Client: The target is a pyridoxamine 5'-phosphate oxidase N-terminal domain-containing protein.

Target sequence: MTDSAPSPSTVGGLLIRRLTGLDEQVCRLLRDRNVCTVCTTAPDGSIHALPVWVDTDGREVVLNSVRGRAWVRNAERTGRITCNVVNLANPYEFVEIRGRVSAPTRDGADEHINEMARKYIGADEYPWMDPQQPRVVLRVTPEKVVHMYPGDPELEGS

Starting minibinder: MKSYEEKSLEVLKEFQKIMKNEKDPEKAREAVEALLAKYDFSPPEKLLVVQTMIVFGADNEGN

Predicted complex (target, then binder):
């Protein structure tokens, strides 16, 4: 089955792309120093939303936390998460990623939070490591991706 | 001149001390505002460091 590129549409001069995975443009937003809002469903049915650090391995969204946090418990219970990332350098660009979330894992979690500390605050290691609250990684497999962005006027002259 | 990375690390270390030592939310907010005022962050840098404080606080509060 050949994979065709989706046609963008327009809302007020912004383009909208709908994808089922991460492409290079979306990965750039996840790799840059942008903050991710994670949204999960709480036990009472309400939406819990908070900012977290984020990156990607090119296929999945990669998040780090500790097991006892509310959003981690919600993610474990439901298997679902929505991530929203706004480009801080150009807030007319953002991405929403809806997907399935893995069980939390210890595999590589300490190295990953150190990498996140380097990315976001320039620290060689995460300064607030707590041995009584070991770090965990959660991975989000995208199912629905909405990317909104302004057109590039410099490419119009081509 | 201090880089964003040097400033943000210093700020986040002091933020941790404020959150540990000041339990009154109003006084904690005032202390954080005074802390931020000591640094010359550009507007995008200030947004990033404040969002990082929120991420750090949320990650450490068990919520």
């Amino acid at each position: 089955m050949t994979d065709s590129a989706p046609s963008p549409s327009t809302v007020g001069g912004l383009l909208i792309r709908r994808l089922t995975g991460l492409d290079e443009q979306v990965c750039r937003l996840l790799r840059d120093r942008n903050v991710c809002t994670v949204c999960t469903t709480a036990p009472d049915g309400s939406i819990h939303a908070l900012p977290v650090w984020v990156d990607t391995d090119g296929r999945e969204v990669v998040l780090n936390s500790v097991r006892g946090r509310a959003w981690v418990r919600n993610a474990e219970r439901t298997g679902r998460i929505t991530c929203n990332v706004v480009n801080l350098a150009n807030p007319y660009e953002f991405v929403e990623i809806r997907g399935r979330v893995s069980a939390p894992t210890r595999d590589g979690a300490d190295e990953h939070i150190n990498e996140m500390a380097r990315k976001y605050i320039g620290a060689d290691e995460y300064p607030w490591m707590d041995p009584q609250q070991p770090r965990v990684v959660l991975r989000v497999t995208p199912e629905k991706v909405v990317h909104m962005y302004p057109g590039d006027p410099e490419l119009e002259g081509s | 001149m201090k880089s964003y990375e040097e400033k943000s690390l210093e700020v986040l270390k002091e933020f941790q001390k404020i959150m540990k030592n000041e339990k009154d939310p109003e006084k904690a907010r005032e202390a954080v505002e005074a802390l931020l005022a000591k640094y010359d962050f550009s507007p995008p840098e200030k947004l990033l460091v404040v969002q990082t404080m929120i991420v750090f606080g949320a990650d450490n509060e068990g919520n």

Consultant: All structures and binding outcomes here are predictions, with no experiments behind them.

Client: What do the binder swaps E5Y and N60A do to binding?

Consultant: They weaken predicted binding. Helix 1 trades an acid for an aromatic ring, and helix 3 loses an amide. Neither the start nor the mutant docks convincingly, so contacts cannot explain the drop.

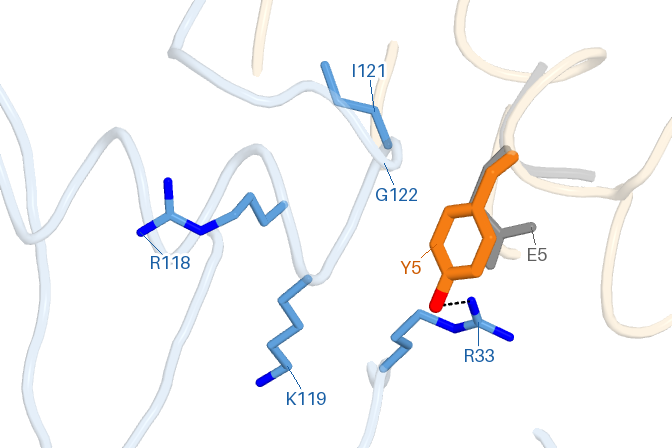
E5Y, with the old side chain gray, the new one orange, and target residues including Arg33, Ile121 and Gly122 blue. In every panel, a dashed line is a polar contact in that particular model; the description keeps to bonds found in a majority of the models.

Client: Suppose someone swaps in Y4E and Q51Y. Is that an upgrade?

Consultant: No, a predicted downgrade. Helix 1 exchanges a ring for an acid, while helix 3 gains a ring. The binder's placement is still uncertain, and so is the cause.

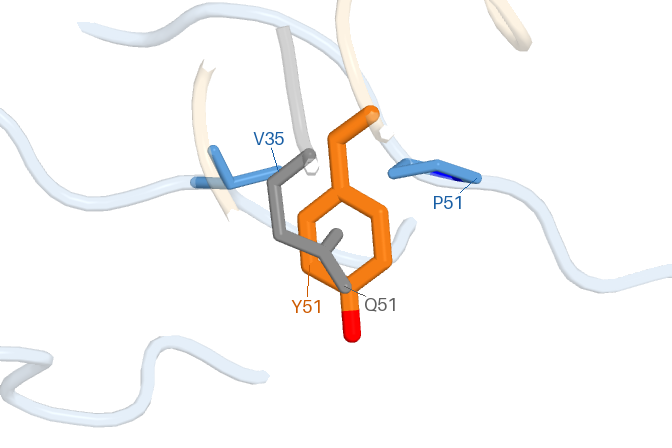
Q51Y, shown with target Val35 and Pro51.

Client: Relative to the parent sequence, would Y4V, V55M and N63I raise or lower binding?

Consultant: Neither; binding is expected to stay about level. These hydrophobic replacements in helix 1, helix 3 and the tail produce no reliable binding mode. The start remains the parent sequence.

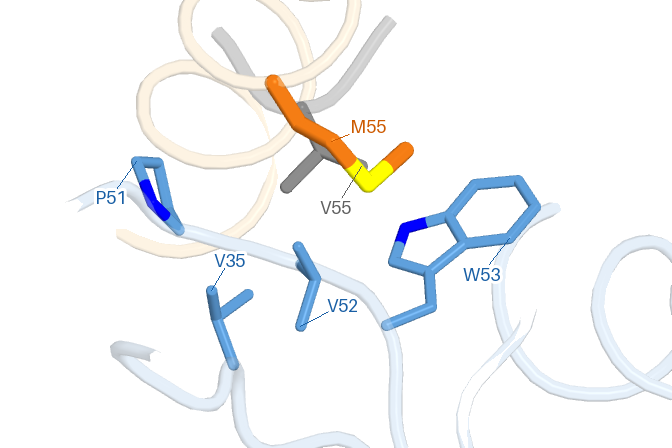
V55M, with target Val35, Pro51, Val52 and Trp53.

Client: What do E5D, Q16M and T52N do to binding?

Consultant: They strengthen predicted binding, and all three carry forward. The previously unplaced binder now has a defined position. In helix 1, Asp5 forms a salt bridge with target Arg33 and rests against Gly122, while Met16 lies against target Trp128. In helix 3, Asn52 hydrogen-bonds to the target's Trp53 and Tyr120 backbone and touches its Ile121. An amide can both donate and accept hydrogen bonds, which may suit this spot, but the three swaps share the credit.

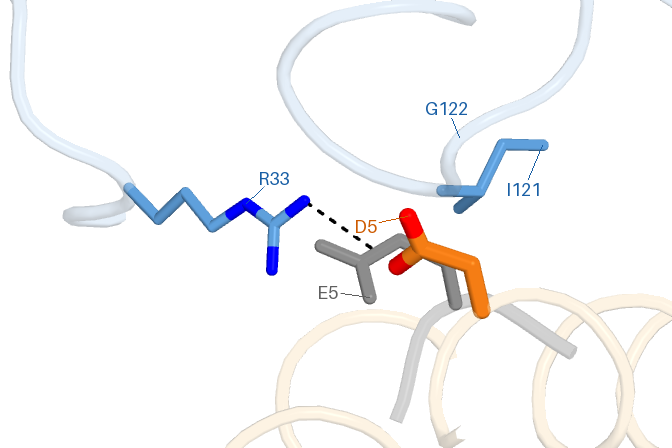
E5D, with target Arg33, Ile121 and Gly122.

Client: Would swapping in D5Q and I54M be an upgrade?

Consultant: No, more of a wash in the predictions, so the parent sequence stays. Gln5 keeps the contact with target Gly122 but loses the salt bridge. Met54 only grazes target Pro51, where isoleucine sits snugly, and binder Phe56 gains contact with target Tyr126. The salt bridge seems dispensable here, unless that gain masks its loss.

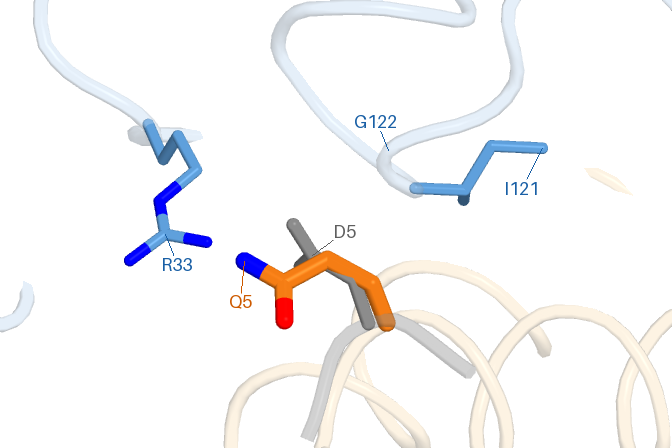
D5Q, alongside target Arg33, Ile121 and Gly122.

Client: Would S8A be expected to raise or lower binding?

Consultant: Neither; predicted binding is unchanged, and the swap is not kept. Ser8 in helix 1 only brushes target Ile121, and alanine makes no lasting contact, so the hydroxyl apparently contributes little.

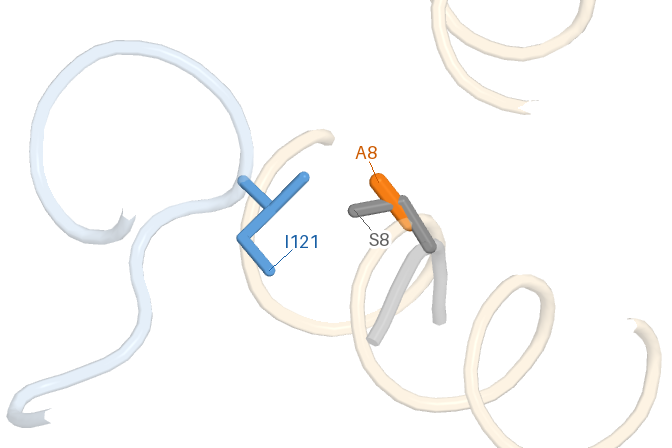
S8A, shown with target Ile121.

Client: What does D59E do to binding?

Consultant: Nothing notable; modelled binding holds steady. Asp59 in helix 3 forms a salt bridge with target Arg69. The longer glutamate pairs with target Arg135 instead and makes a backbone hydrogen bond to Arg69. One charge pair seems to substitute for another, and Asp59 stays.

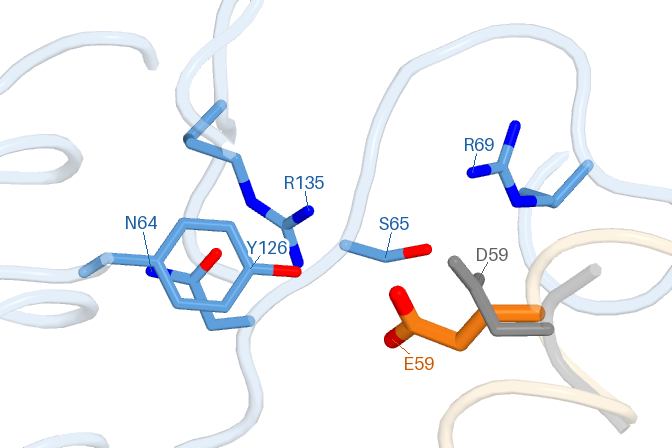
D59E, with target residues including Arg69, Tyr126 and Arg135.

Client: Suppose N52V and N63R go in together. Is that an upgrade?

Consultant: No, a large predicted downgrade. In the parent sequence, Asn52 hydrogen-bonds to target Trp53 and Tyr120, and the tail's Asn63 to target His48. The mutant no longer docks reliably. Valine's side chain cannot hydrogen-bond, which is a plausible cause, though the new arginine may contribute.

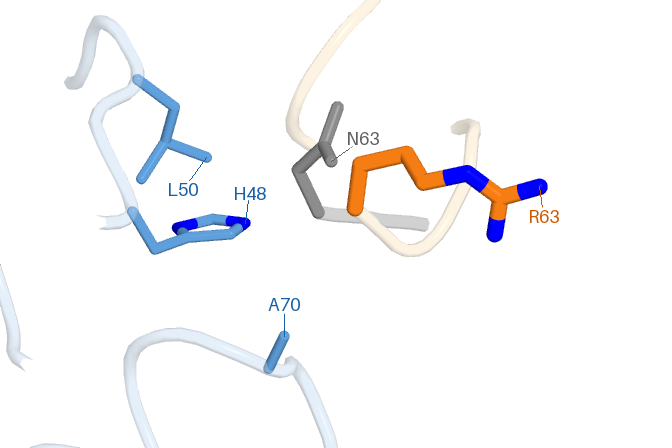
N63R, with target His48, Leu50 and Ala70.

Client: Against the parent sequence, would S8V, Q51Y and N52L raise or lower binding?

Consultant: Lower it sharply, the predictions say. No dependable placement remains. Leucine cannot reproduce the hydrogen bonds of binder Asn52. Tyrosine replaces Gln51, which bonds to the target's Arg33 backbone and touches its Val35, and Val8 adds bulk near target Ile121. Both mutants lacking Asn52 fare badly, suggesting that it matters, although neither isolates it.

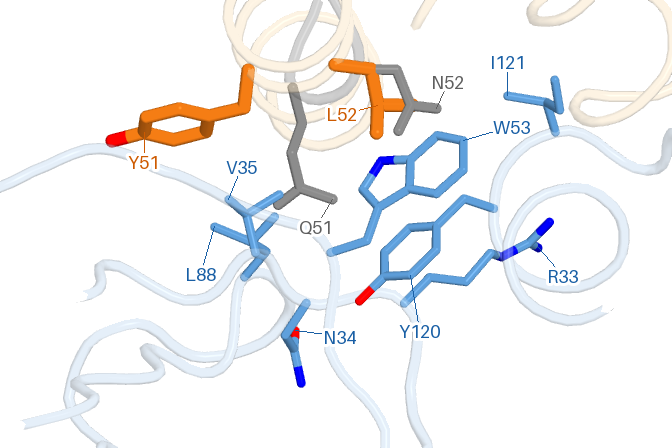
N52L and Q51Y, with target residues including Arg33, Val35, Trp53 and Tyr120.

Client: What does F56Y do to binding?

Consultant: It weakens predicted binding. Phe56 in helix 3 nestles against target Trp53 and Trp128, whereas tyrosine keeps only Trp128. Binder Leu12 also picks up that tryptophan, and binder Asp59 switches from target Arg69 to Arg135. Since only a hydroxyl is added, this aromatic site probably prefers a ring without a polar tip.

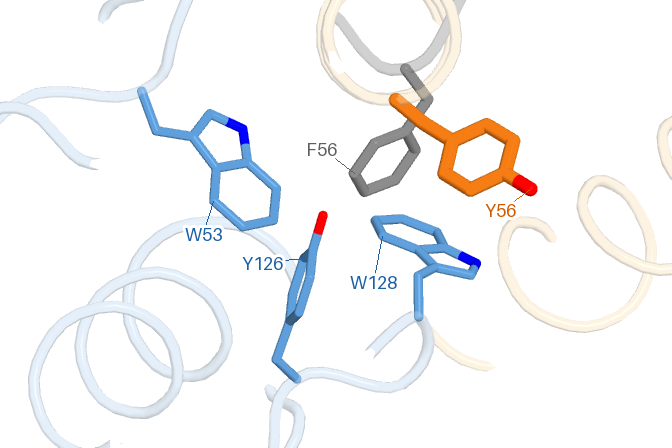
F56Y, with target Trp53, Tyr126 and Trp128.

Client: Would swapping in L12Y be an upgrade?

Consultant: No, a predicted wash, and it is not kept. Leu12 in helix 1 touches target Ile121, and tyrosine reaches Trp128 as well. Binder Phe56, Asp59 and Asn63 gain contacts with target Ile121, Arg135 and His48 respectively. However, binder Asp5 loses target Arg33 and Gly122, and binder Leu9 loses target Ala123. The gains and losses appear to cancel.

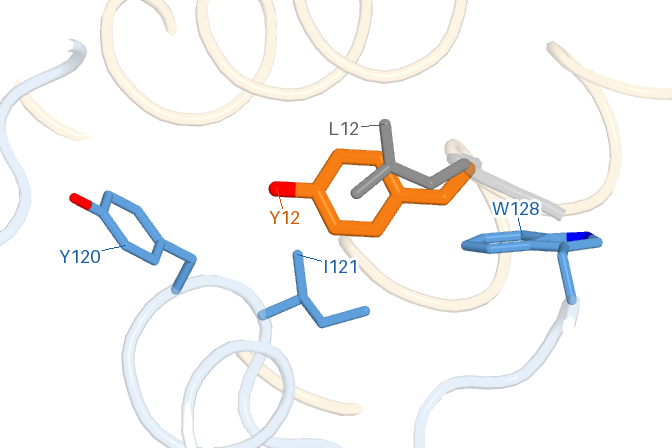
L12Y, with target Tyr120, Ile121 and Trp128.

Client: Would L48Y and N63L raise or lower binding?

Consultant: Neither; computed binding is about the same, so the parent sequence stands. Tyr48 in helix 3 lies against target Arg33 and Leu88, just as leucine does. In the tail, Leu63 gives up the hydrogen bond to target His48 for glancing contact with target Leu50, Arg69 and Trp71.

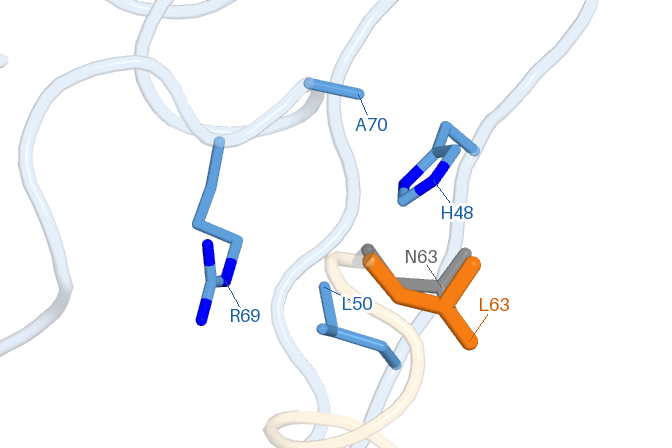
N63L, with target His48, Leu50, Arg69 and Ala70.

Client: What do L12A and L47I do to binding?

Consultant: They strengthen predicted binding, and both join the parent sequence. Although smaller, Ala12 touches target Trp128 as well as Ile121. Ile47 in helix 3 keeps leucine's contact with target Leu88. Binder Tyr4 gains a hydrogen bond to the target's Tyr120 backbone, binder Leu48 meets that same tyrosine, and binder Leu9 bonds backbone to backbone with target Ile121. Meanwhile, binder Val55 loses target Val35, and Asp59 its salt bridge to target Arg69. A smaller side chain may let helix 1 settle closer, but neither swap is tested alone.

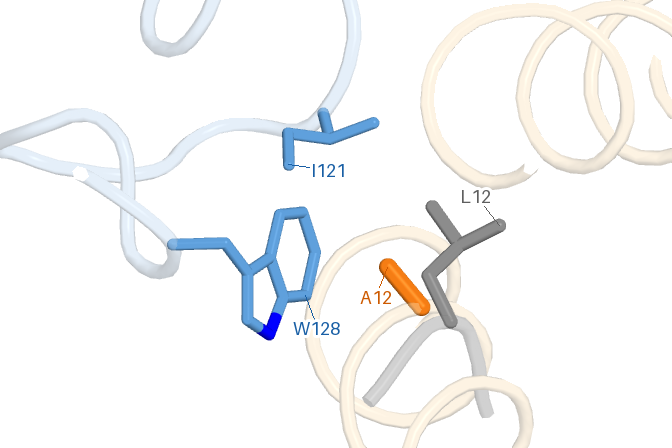
L12A, with target Ile121 and Trp128.

Client: Suppose someone swaps in K13L. Is that an upgrade?

Consultant: Yes, a predicted upgrade, and it carries forward. Lys13 in helix 1 only skims target Trp128, while leucine sits against target Pro127. Proline's ring offers a nonpolar surface, which probably suits leucine better than a flexible, charged lysine.

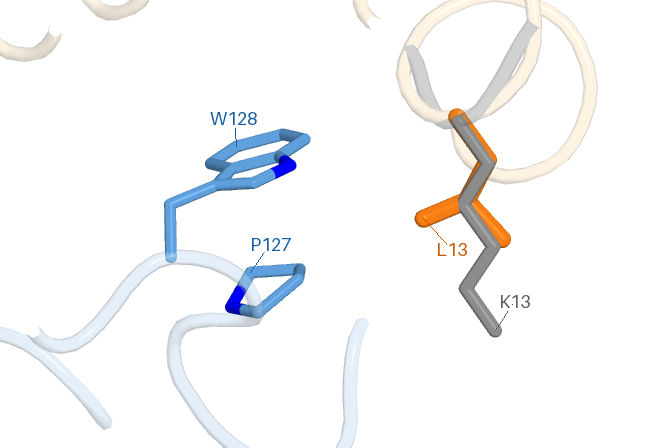
K13L, with target Pro127 and Trp128.

Client: Relative to that parent sequence, would Y4F and L9F raise or lower binding?

Consultant: Lower it, by prediction. Both lie in helix 1. Phe4 still leans on target Arg33 but lacks the hydroxyl that bonds to the target's Tyr120 backbone. Phe9 keeps leucine's backbone bond to target Ile121 and its contact with Ala123. The missing hydrogen bond is the visible suspect, though extra bulk at position 9 could also matter.

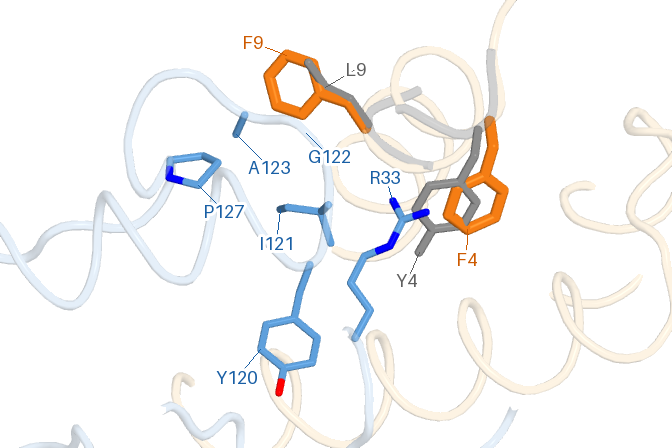
L9F and Y4F, with target residues including Arg33, Tyr120, Ile121 and Ala123.

Client: What do A12Y, L13F and V55Q do to binding?

Consultant: They greatly weaken predicted binding, leaving no trustworthy docked structure. Large rings replace Ala12, beside target Ile121 and Trp128, and Leu13, beside target Pro127. In helix 3, a polar amide replaces Val55, which covers target Pro51, Val52 and Trp53. Crowding or lost hydrophobic contact could be responsible. Tyr12 is tolerated in an earlier parent sequence, so it cannot simply take the blame.

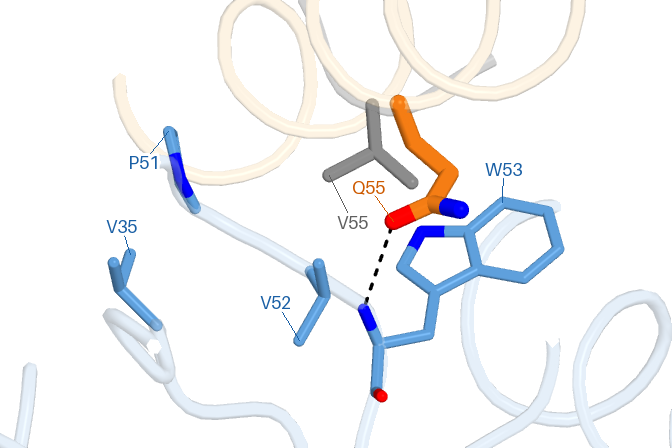
V55Q, with target Val35, Pro51, Val52 and Trp53.

Client: Would swapping in A12W and Q51M be an upgrade?

Consultant: No, a steep predicted downgrade. Trp12 still meets target Ile121 and Trp128, and Met51 still meets target Val35, but other contacts shift. Binder Leu13, Asn52 and Ile54 lose their close fit against target Pro127, Trp53 and Pro51 respectively. Binder Ser8 gains a hydrogen bond to the target's Ile121 backbone, and binder Val55 and Ala58 reach target Val35 and Leu50. The bulky indole may push the helices into a poorer fit, though Met51 is not ruled out.

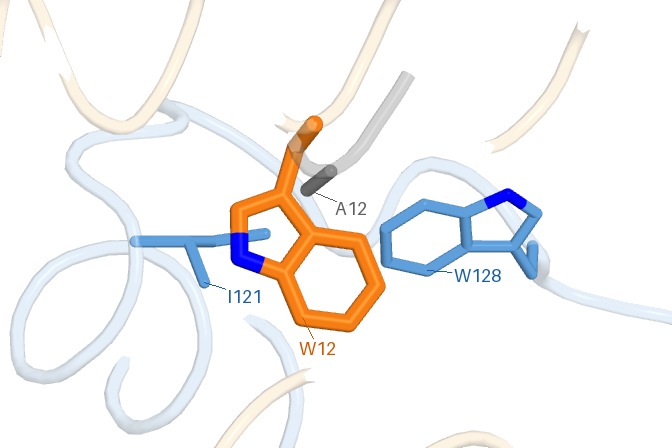
A12W, alongside target Ile121 and Trp128.

Client: Would S8A and N63Y be expected to raise or lower binding?

Consultant: Raise it, according to the predictions, and both are kept. Ala8 touches target Ile121, as serine does in this parent sequence. Asn63 has no steady partner here, whereas Tyr63 makes a backbone hydrogen bond to target Arg69. Binder Val55 and Phe56 gain target Val35 and Tyr126 respectively, while Ala12 loses target Trp128. The earlier neutral result for S8A points toward Tyr63, but it comes from a different parent sequence.

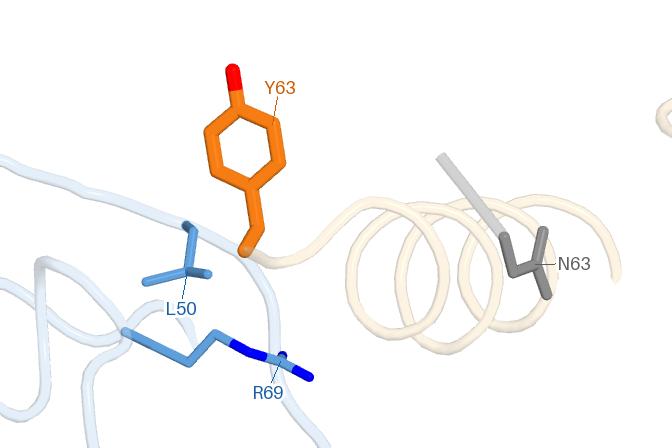
N63Y, with the old binder laid onto the new pose and target Leu50 and Arg69 drawn.

Client: What do A12I and L48G do to binding?

Consultant: They weaken predicted binding severely, and the binder's placement becomes uncertain. Isoleucine adds branched bulk where Ala12 meets target Ile121. Glycine removes the Leu48 side chain that covers target Arg33 and Leu88, and may also loosen helix 3. Either swap could account for the loss.

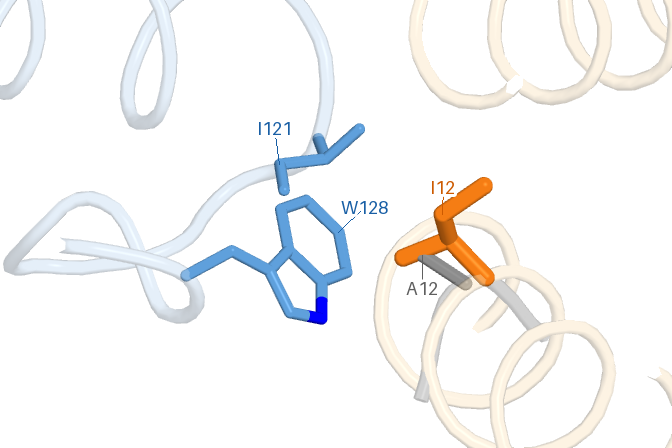
A12I, shown with target Ile121 and Trp128.

Client: Which design is best overall?

Consultant: The mutant carrying E5D, S8A, L12A, K13L, Q16M, L47I, T52N and N63Y. It has a confidently modelled interface and is predicted to bind far better than the start.

Its sequence: MKSYDEKALEVALEFMKIMKNEKDPEKAREAVEALLAKYDFSPPEKILVVQNMIVFGADNEGY

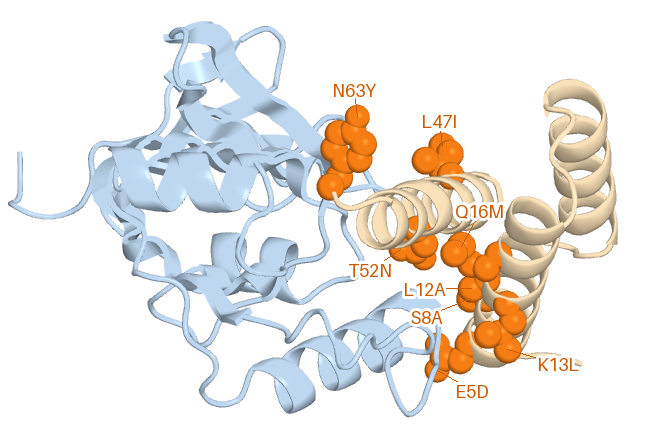
The whole final complex, with the target pale blue, the binder pale orange, and side chains that differ from the start as orange spheres.

Client: What does this target want from a binder?

Consultant: The predictions favor two helices presenting mostly nonpolar surfaces, with a few well-placed hydrogen bonds. On binder helix 3, Asn52 supplies an amide for the target's Trp53 and Tyr120 backbone. Val55 covers the target's hydrophobic patch at Val35 and Pro51 to Trp53, and Phe56 sets a plain ring among target Trp53, Tyr126 and Trp128. Hydrophobic side chains at 47 and 48 cover target Leu88, and either acid at 59 can pair with the nearby target arginines.

On helix 1, they favor Tyr4 with its hydroxyl, small residues at 8 and 12 beside target Ile121, and Leu9 bonding to that residue's backbone. Nonpolar Leu13 and Met16 meet target Pro127 and Trp128. Asp5 pairs with target Arg33 but seems replaceable, and the tail's Tyr63 may help near target Arg69.

The clearest thing to avoid is a hydroxyl on the ring at binder position 56. On the evidence of combined swaps, the predictions also disfavor hydrophobic replacements for Asn52, glutamine at 55, glycine at 48, and renewed bulk at 12 once the interface has settled around alanine.